Client: One residue of this target stands out: a phenylalanine on a loop, in the stretch valine-phenylalanine-alanine-leucine-proline. What are we looking at?

Consultant: The target is a thioredoxin-like fold domain-containing protein from Eubacteriales, and the binder is a nanobody. The structures and the outcomes alike are computed, taken from a model and its interface score; nothing is measured, and whether any design really binds is unknown.

Client: Here are the starting sequences, numbered straight along each chain rather than by an antibody scheme.
Target: MEIKLLGAKGCKVCQGLEQTLFDVLAELGVAAAVDKIDGVDDMVRYDVFALPGLVVNGQVKVSGRVPSKHEIAIWIKDASNAVG
Starting nanobody: EVQLVESGGGLVQAGGFLRLSCELRGSTFSDYNMAWFRQAPGKEREFVAGMGYIALYAEFVKGRFTISRDNAKSTVYLQMSSLKPEDTAIYFCARSSTSGYGRSGGSGIYWGRGTQVTVSS

Here is the predicted structure of the unmutated complex.
């Protein structure tokens, strides 16, 4: 499972999303490759131009808002099941 | 049915200012991130500014442009100041959802028709 965190230096809400993501991964016992992306060029490659952003296995789950812990858990569970 | 309508472009002298507007029609505005891109003749379209939870700016902006939005008017703005001839381009409004989207044969971004900005030296 690959996860991309889209953020910027000094983005406090992006840092909060990172912490929530790691909490969910730990609670679910899921191993994932988490990569932090902070370049505008890279964000545009994902069709993302608003922060924070979360991409799971190449699919944009959220951009421009902070997702709930529950939403993140659903996305991680779905990706772990490899359903669709 | 969904339309992005840009306005406010024109001809200005170097050092001048313009305010671009982009209205989203045919959809609820609050669920979308808004952005401005530009394309000069013979060049690739490039990101200028984006507005979601926080504002993002391309490096070349260097504090000269400010993006803002008015959700009640379903409108995003680009306030441009200290304009340079190199800012001459067609400026496009763009939107994307704040919630998940897949690629559909291309980008997940909806584009406006653009508004011309010309900065004379």
């Amino acid at each position: 499972m690959e996860i991309k965190l889209l953020g910027a230096k000094g983005c406090k809400v992006c840092q909060g999303l990172e912490q929530t993501l790691f909490d969910v991964l730990a609670e679910l016992g899921v191993a994932a490759a988490v990569d932090k992306i902070d370049g505008v060029d890279d964000m545009v490659r994902y069709d993302v131009f608003a922060l924070p952003g979360l991409v799971v296995n190449g699919q944009v789950k959220v951009s421009g808002r902070v997702p709930s812990k529950h939403e993140i858990a659903i996305w991680i569970k779905d990706a772990s099941n490899a359903v669709g | 049915e969904v339309q992005l309508v840009e306005s406010g472009g024109g001809l200005v002298q170097a050092g001048g200012f313009l305010r671009l507007s982009c209205e989203l029609r045919g959809s609820t505005f609050s669920d979308y991130n808004m952005a401005w891109f530009r394309q000069a003749p013979g060049k690739e379209r490039e990101f200028v500014a984006g507005m979601g939870y926080i504002a993002l700016y391309a490096e070349f902006v260097k504090g000269r442009f400010t993006i803002s939005r008015d959700n009640a008017k379903s409108t995003v703005y680009l306030q441009m100041s200290s304009l340079k001839p190199e800012d001459t381009a067609i400026y496009f409004c763009a939107r994307s959802s704040t919630s998940g989207y897949g690629r559909s044969g291309g980008s997940g971004i909806y584009w406006g028709r653009g508004t011309q900005v010309t900065v004379s030296s």

Consultant: That phenylalanine is the target's F49. In the starting model, the binder's N33, A35, F37, F47, S96 and I109 all pack on it. Beside it, the binder's third loop (CDR3) runs along a target strand, with backbone hydrogen bonds at V60, K61 and S63. The second loop (CDR2) covers C11, V13, L51 and G64.

Client: The first trial combines Y53I and I54L in CDR2 with G100Y in CDR3. Y53 packs on the target's V13 and shares a backbone hydrogen bond with G64; I54 packs on C11 and L51; G100 pairs with K61 through backbone. What happens?

Consultant: The trio is predicted to be harmful, so the start remains the best design so far. The model settles on no reliable placement for the new side chains, so contacts cannot say which change is at fault.

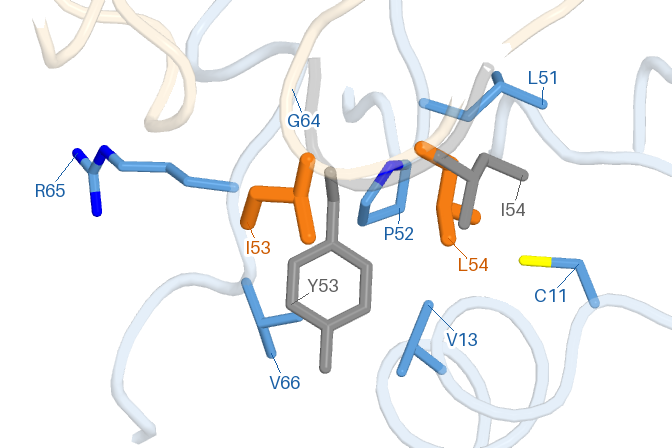
Y53I and I54L laid onto the earlier design's pose, old side chains gray, new ones orange, and target residues including V13, L51 and G64 blue. Here and below, any dashes link polar atoms that lie close in one sampled model; the text counts only contacts that most of the models share.

Client: The next trial has Y53I and I54L again, now with S96R in CDR3. S96 packs on the target's F49. Does the company matter?

Consultant: This set is predicted to be beneficial, and all three changes carry forward. I53 keeps the backbone bond with G64 and packs on P52, G64 and R65. L54 still packs on L51, and R96 still lies against F49. A plausible reason is that isoleucine's compact nonpolar side chain suits P52, but the three changes share the credit.

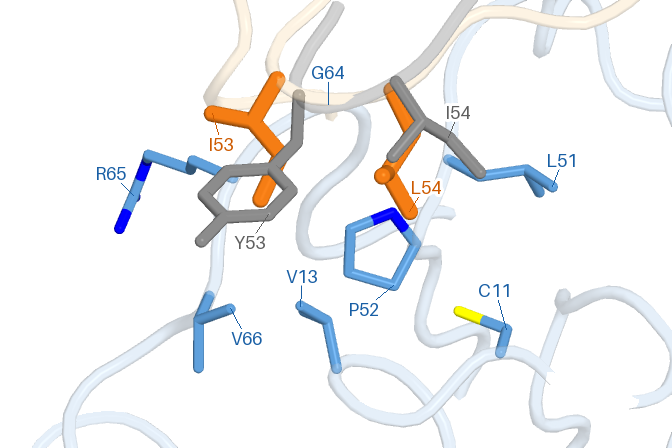
Y53I and I54L beside the target's L51, P52, G64 and R65.

Client: Now I53F with T98R. I53 has the contacts you just gave. T98, in CDR3, pairs with the target's S63 through backbone, and also packs on R65 and hydrogen-bonds to it.

Consultant: By the score the pair is inferior, and neither change is kept. F53 packs on V13 and P52 and keeps the G64 bond; L54 gains a backbone bond with L51. R98 keeps the S63 pairing and lies against R65, without the hydrogen bond. Two positive charges side by side may be part of the cost.

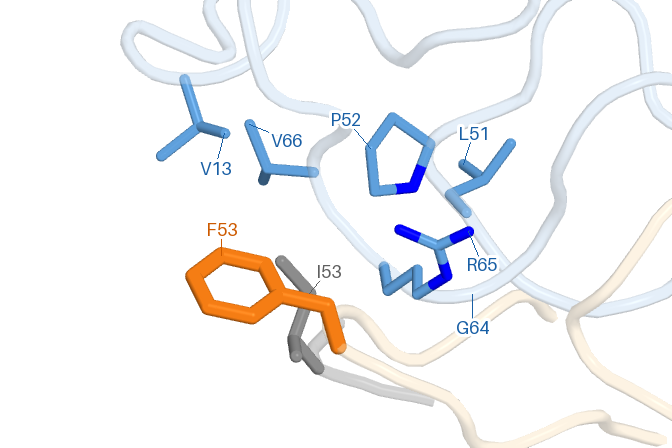
I53F near the target's V13, P52, G64 and R65.

Client: The following trial changes N33Q in CDR1, and R95V and Y101W in CDR3. N33 packs on the target's A50 and hydrogen-bonds to S63, including its backbone. R95 only grazes F49, and Y101 pairs with V60 through backbone.

Consultant: Together they are predicted to be deleterious; the best design so far is unchanged. None of the three new residues gets a dependable position in the model, so the contacts leave the drop unexplained.

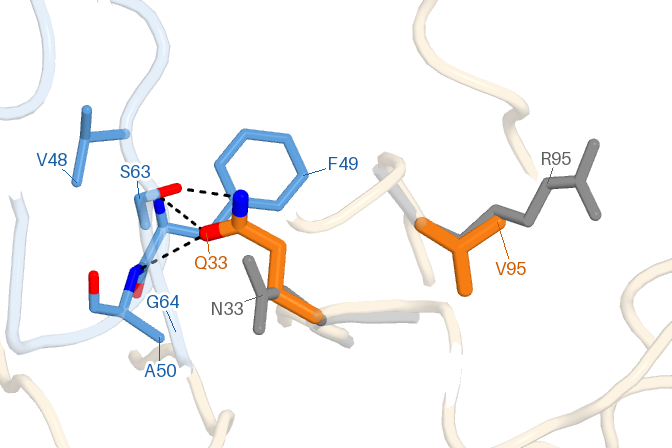
N33Q and R95V around the target's F49, A50 and S63.

Client: What about G50N and Y57H in CDR2, with S99K in CDR3? G50 and Y57 have only slight contact, with the target's F49 and V40, while S99 hydrogen-bonds to R65.

Consultant: Very harmful, the prediction says, and all three are dropped. No new contacts can be read with confidence. K99 would bring a positive charge towards the already positive R65, which may contribute.

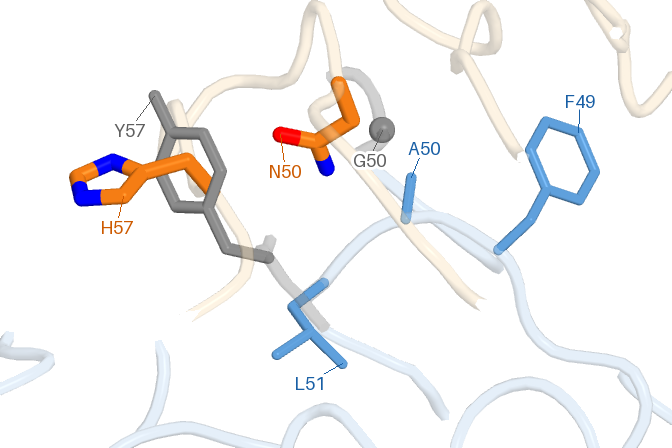
G50N and Y57H near the target's F49, A50 and L51.

Client: Next come I53S and R95I. I53 packs on the target's P52, G64 and R65 and keeps its backbone bond with G64; R95 still just brushes F49.

Consultant: This pair is inferior by the score, so I53 and R95 stay. S53 keeps the backbone bond and adds one from its side chain to G64's backbone, but its packing is gone. I95 touches F49 as lightly as before, and G100 loses its pairing with K61. The small, polar serine probably gives up useful nonpolar contact.

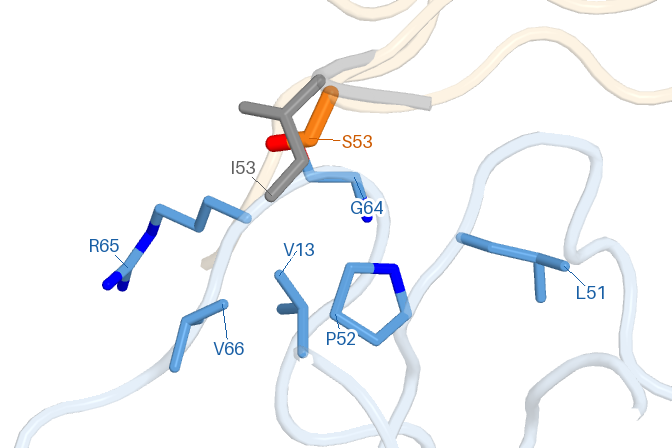
I53S beside the target's P52, G64 and R65.

Client: Then N33D and I53L. N33 has its A50 packing and S63 hydrogen bonds to lose; I53 has its P52, G64 and R65 contacts.

Consultant: Both are set aside, as the combination is predicted to be harmful. D33 keeps a hydrogen bond to S63 but not the one to its backbone. L53 packs on V13 and P52 and pairs with L51 and G64, and L54 also pairs with L51. Meanwhile T98 loses its S63 pairing and R65 packing, and G100 its bond with K61. Those losses in CDR3 may outweigh the gains in CDR2.

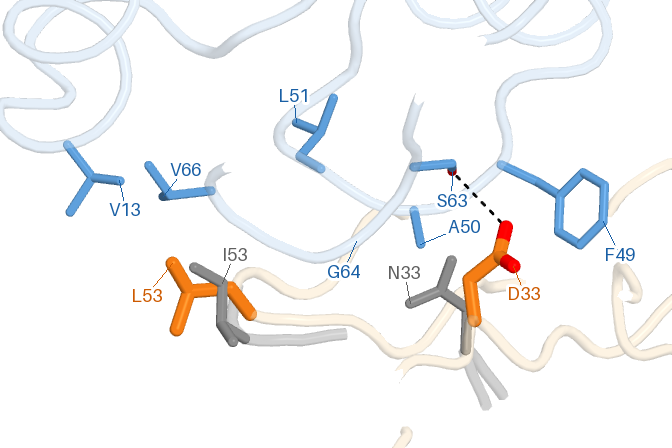
N33D and I53L with the target's V13, A50, L51, S63 and G64.

Client: G100Y returns, this time with S107G, also in CDR3. G100 offers the target's K61 only a backbone bond, and S107 has no steady contact.

Consultant: The pair is predicted to be helpful, and both changes join the best design so far. Y100 keeps the K61 pairing, packs on V60, K61, V62 and S63, and hydrogen-bonds to S63 and to D47's backbone. Y101 gives up its bond with V60 and packs on W75. A large side chain with a hydroxyl probably uses this strand better than glycine can, though G107, still without contact, is not tested apart.

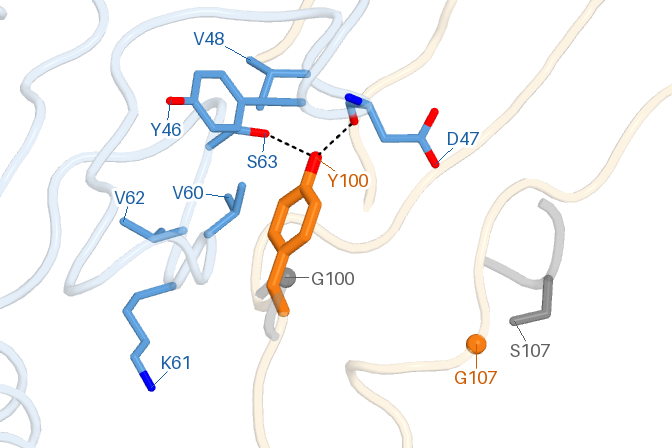
G100Y and S107G near the target's D47, V60, K61, V62 and S63.

Client: Now three at once: N33F, L54P and Y100L. N33 holds A50 and S63, L54 packs on the target's V13 and L51, and Y100 has the strand contacts just described.

Consultant: A large loss is predicted, strongly deleterious, and none is adopted. The new residues have no trustworthy placement. Leucine has no hydroxyl, so Y100's side-chain hydrogen bonds could not survive, but the blame cannot be divided.

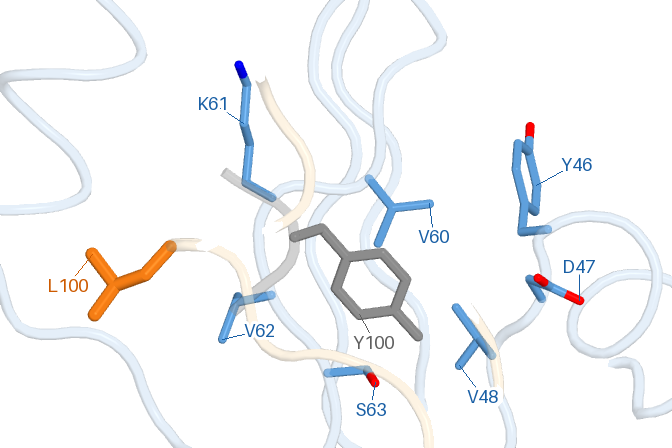
Y100L laid onto the earlier design's pose, with the target's D47, V60, K61 and S63.

Client: And G52F in CDR2 with S99R and Y101I in CDR3? G52 lightly touches the target's A50 and G64, S99 hydrogen-bonds to R65, and Y101 now hydrogen-bonds to E71 and packs on W75.

Consultant: Far inferior by the score; the best design so far keeps all three old residues. The model gives no firm contacts for the new ones. R99 facing R65 would again set like charges together, a possible factor.

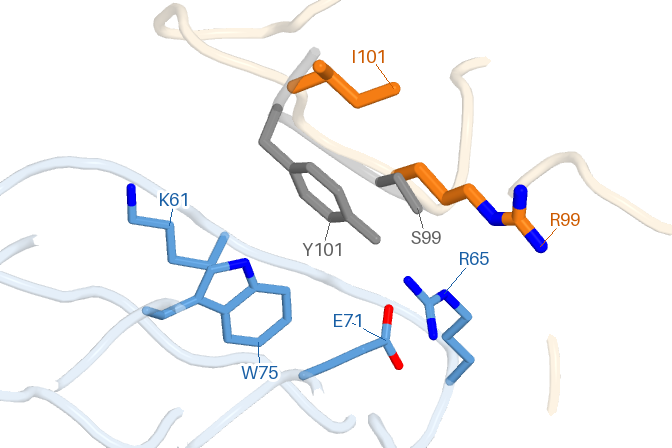
S99R and Y101I near the target's R65, E71 and W75.

Client: A single change next: T98S. T98 pairs with the target's S63 through backbone, and packs on and hydrogen-bonds to R65. Serine keeps the hydroxyl.

Consultant: Even so, it is predicted to be very harmful, and T98 stays. S98 has no clear pose. What serine lacks is threonine's methyl group, so that small nonpolar contact may matter, though so large a fall is hard to explain by it alone.

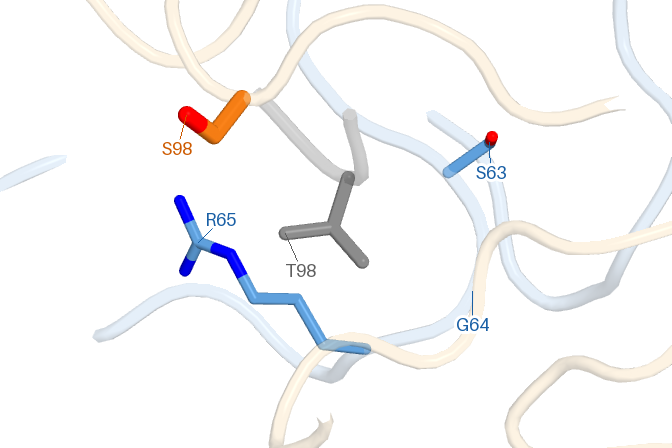
T98S laid onto the earlier design's pose, with the target's S63, G64 and R65.

Client: Then G52L with I53L. G52 has its light touches on A50 and G64; I53 packs on the target's P52 and R65 and pairs with G64.

Consultant: Strongly deleterious, according to the prediction, so neither goes forward. Yet L52 packs on G64, and L53 keeps P52 and the G64 bond while losing R65. L56 gains A50 and A94 gains F49, as N33 leaves A50. These modest shifts don't account for the size of the loss.

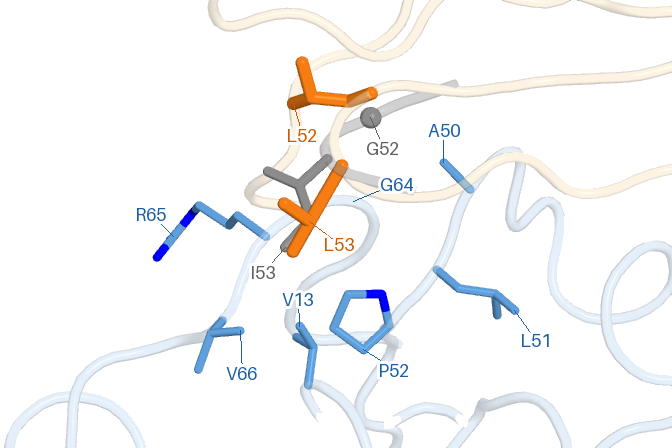
G52L and I53L around the target's A50, P52, G64 and R65.

Client: G52P and L54G? G52 barely reaches the target, while L54 packs on V13 and L51.

Consultant: Much inferior by the score, and both are rejected. No new contact is modelled with confidence. G54 has no side chain to cover V13 and L51, which probably hurts, but P52 may share the blame.

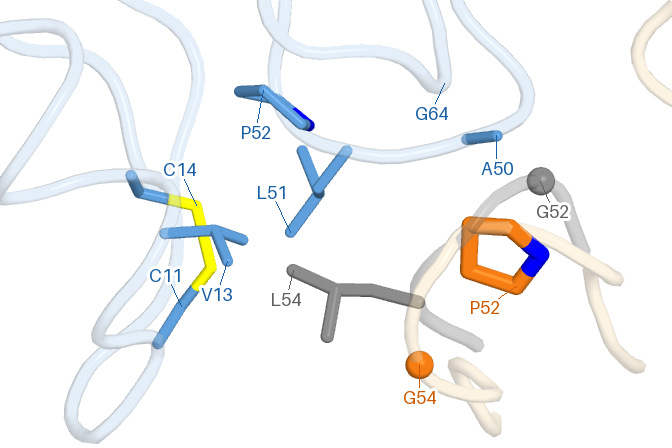
G52P and L54G near the target's V13, A50, L51 and G64.

Client: Y100L on its own, then. Y100 packs along the target's V60 to S63 and hydrogen-bonds to S63 and D47's backbone.

Consultant: Alone, it is predicted to be harmful, and Y100 remains. L100 keeps the K61 pairing but packs only on V60. R96 swings into play, packing on D47 and hydrogen-bonding to the backbone of Y46 and D47, without making up the difference. The loss of the ring and hydroxyl is the likely cause.

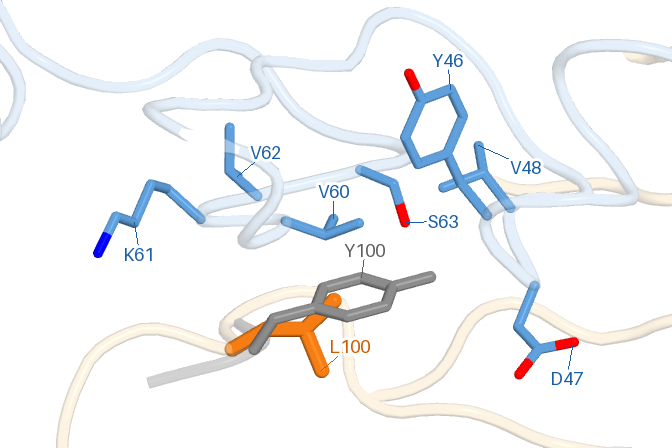
Y100L beside the target's D47, V60, K61, V62 and S63.

Client: And T98R alone, at the residue that pairs with S63 and both packs on and hydrogen-bonds to the target's R65?

Consultant: Very deleterious by prediction; threonine is retained. R98 preserves the S63 pairing and the packing on R65, but not the hydrogen bond. Repulsion between the two arginines is a reasonable inference.

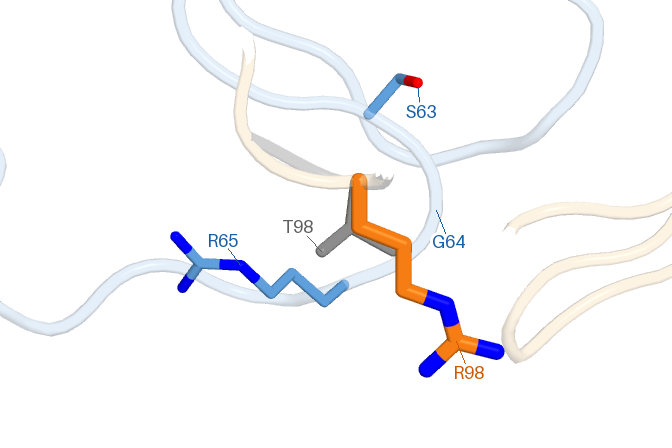
T98R facing the target's S63, G64 and R65.

Client: L56P and Y57K, both in CDR2: L56 packs on the target's V40, M43, F49 and L51, while Y57 hardly meets V40.

Consultant: The prediction is a large drop, clearly harmful, so neither is taken up. Neither new residue is placed reliably. Proline's shorter side chain probably covers less of that nonpolar patch, but Y57K is not separated from it.

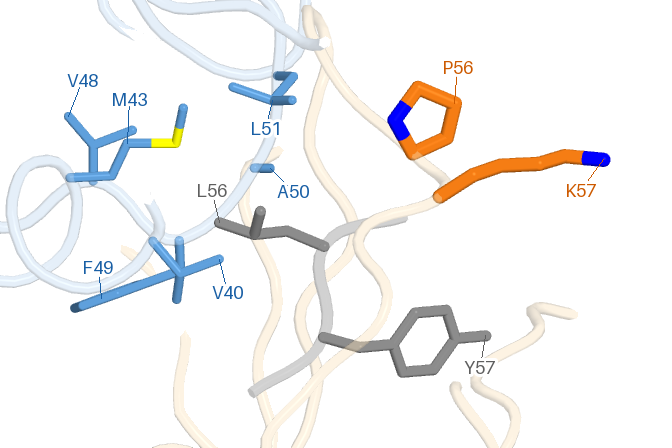
L56P and Y57K laid onto the earlier design's pose, with the target's V40, M43, F49 and L51.

Client: Last position to ask about: N33V. N33 packs on the target's A50 and hydrogen-bonds to S63 and its backbone, and valine can't replace those bonds.

Consultant: It is nonetheless superior by the score, and V33 enters the best design so far. V33 packs on both F49 and A50. Nearby, L56 gains A50, and T98 packs on S63 and G64 as well. A small nonpolar side chain probably suits F49 and A50 well enough to repay the lost hydrogen bonds.

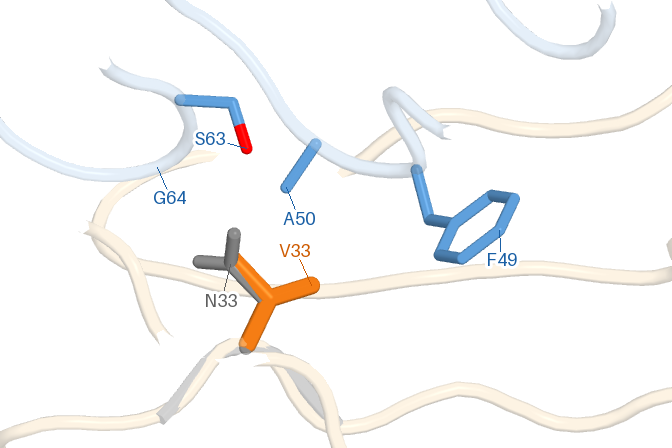
N33V beside the target's F49, A50, S63 and G64.

Client: Which design stands at the end?

Consultant: The one with N33V, Y53I, I54L, S96R, G100Y and S107G, predicted to be far better than the start.
Final nanobody: EVQLVESGGGLVQAGGFLRLSCELRGSTFSDYVMAWFRQAPGKEREFVAGMGILALYAEFVKGRFTISRDNAKSTVYLQMSSLKPEDTAIYFCARRSTSYYGRSGGGGIYWGRGTQVTVSS

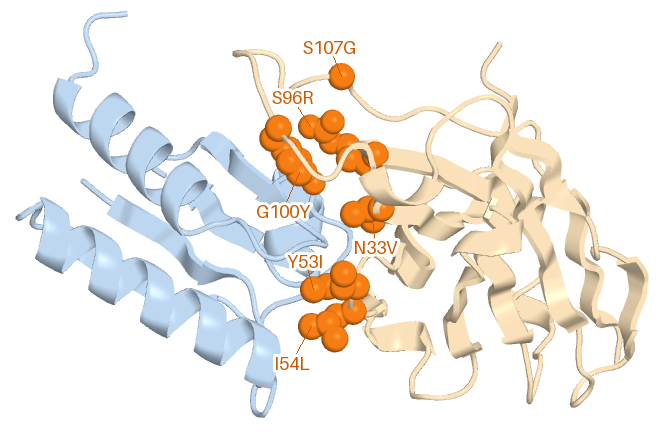
The whole final complex, target pale blue and nanobody pale orange, with the side chains that differ from the start as orange spheres.

Client: So what does this target want from a binder?

Consultant: The predictions favor nonpolar cover around F49. F37, F47 and I109 supply it throughout, and position 33 does best with small, nonpolar valine; glutamine, aspartate and phenylalanine fail there, though always in company.

In CDR2, they favor isoleucine at 53, leucine at 54 against V13 and L51, and leucine at 56 across V40, M43, F49, A50 and L51. Keep glycine at 52: phenylalanine, leucine and proline all accompany large losses, though never alone.

In CDR3, threonine at 98 is the clearest demand, since serine and arginine each fail alone. Position 100 wants tyrosine along V60 to S63; leucine alone is worse. G100Y fails in one combination and succeeds in another, so its setting matters. At 99, keep the small, polar serine by R65 and avoid added positive charge, a lesson that rests on combined changes.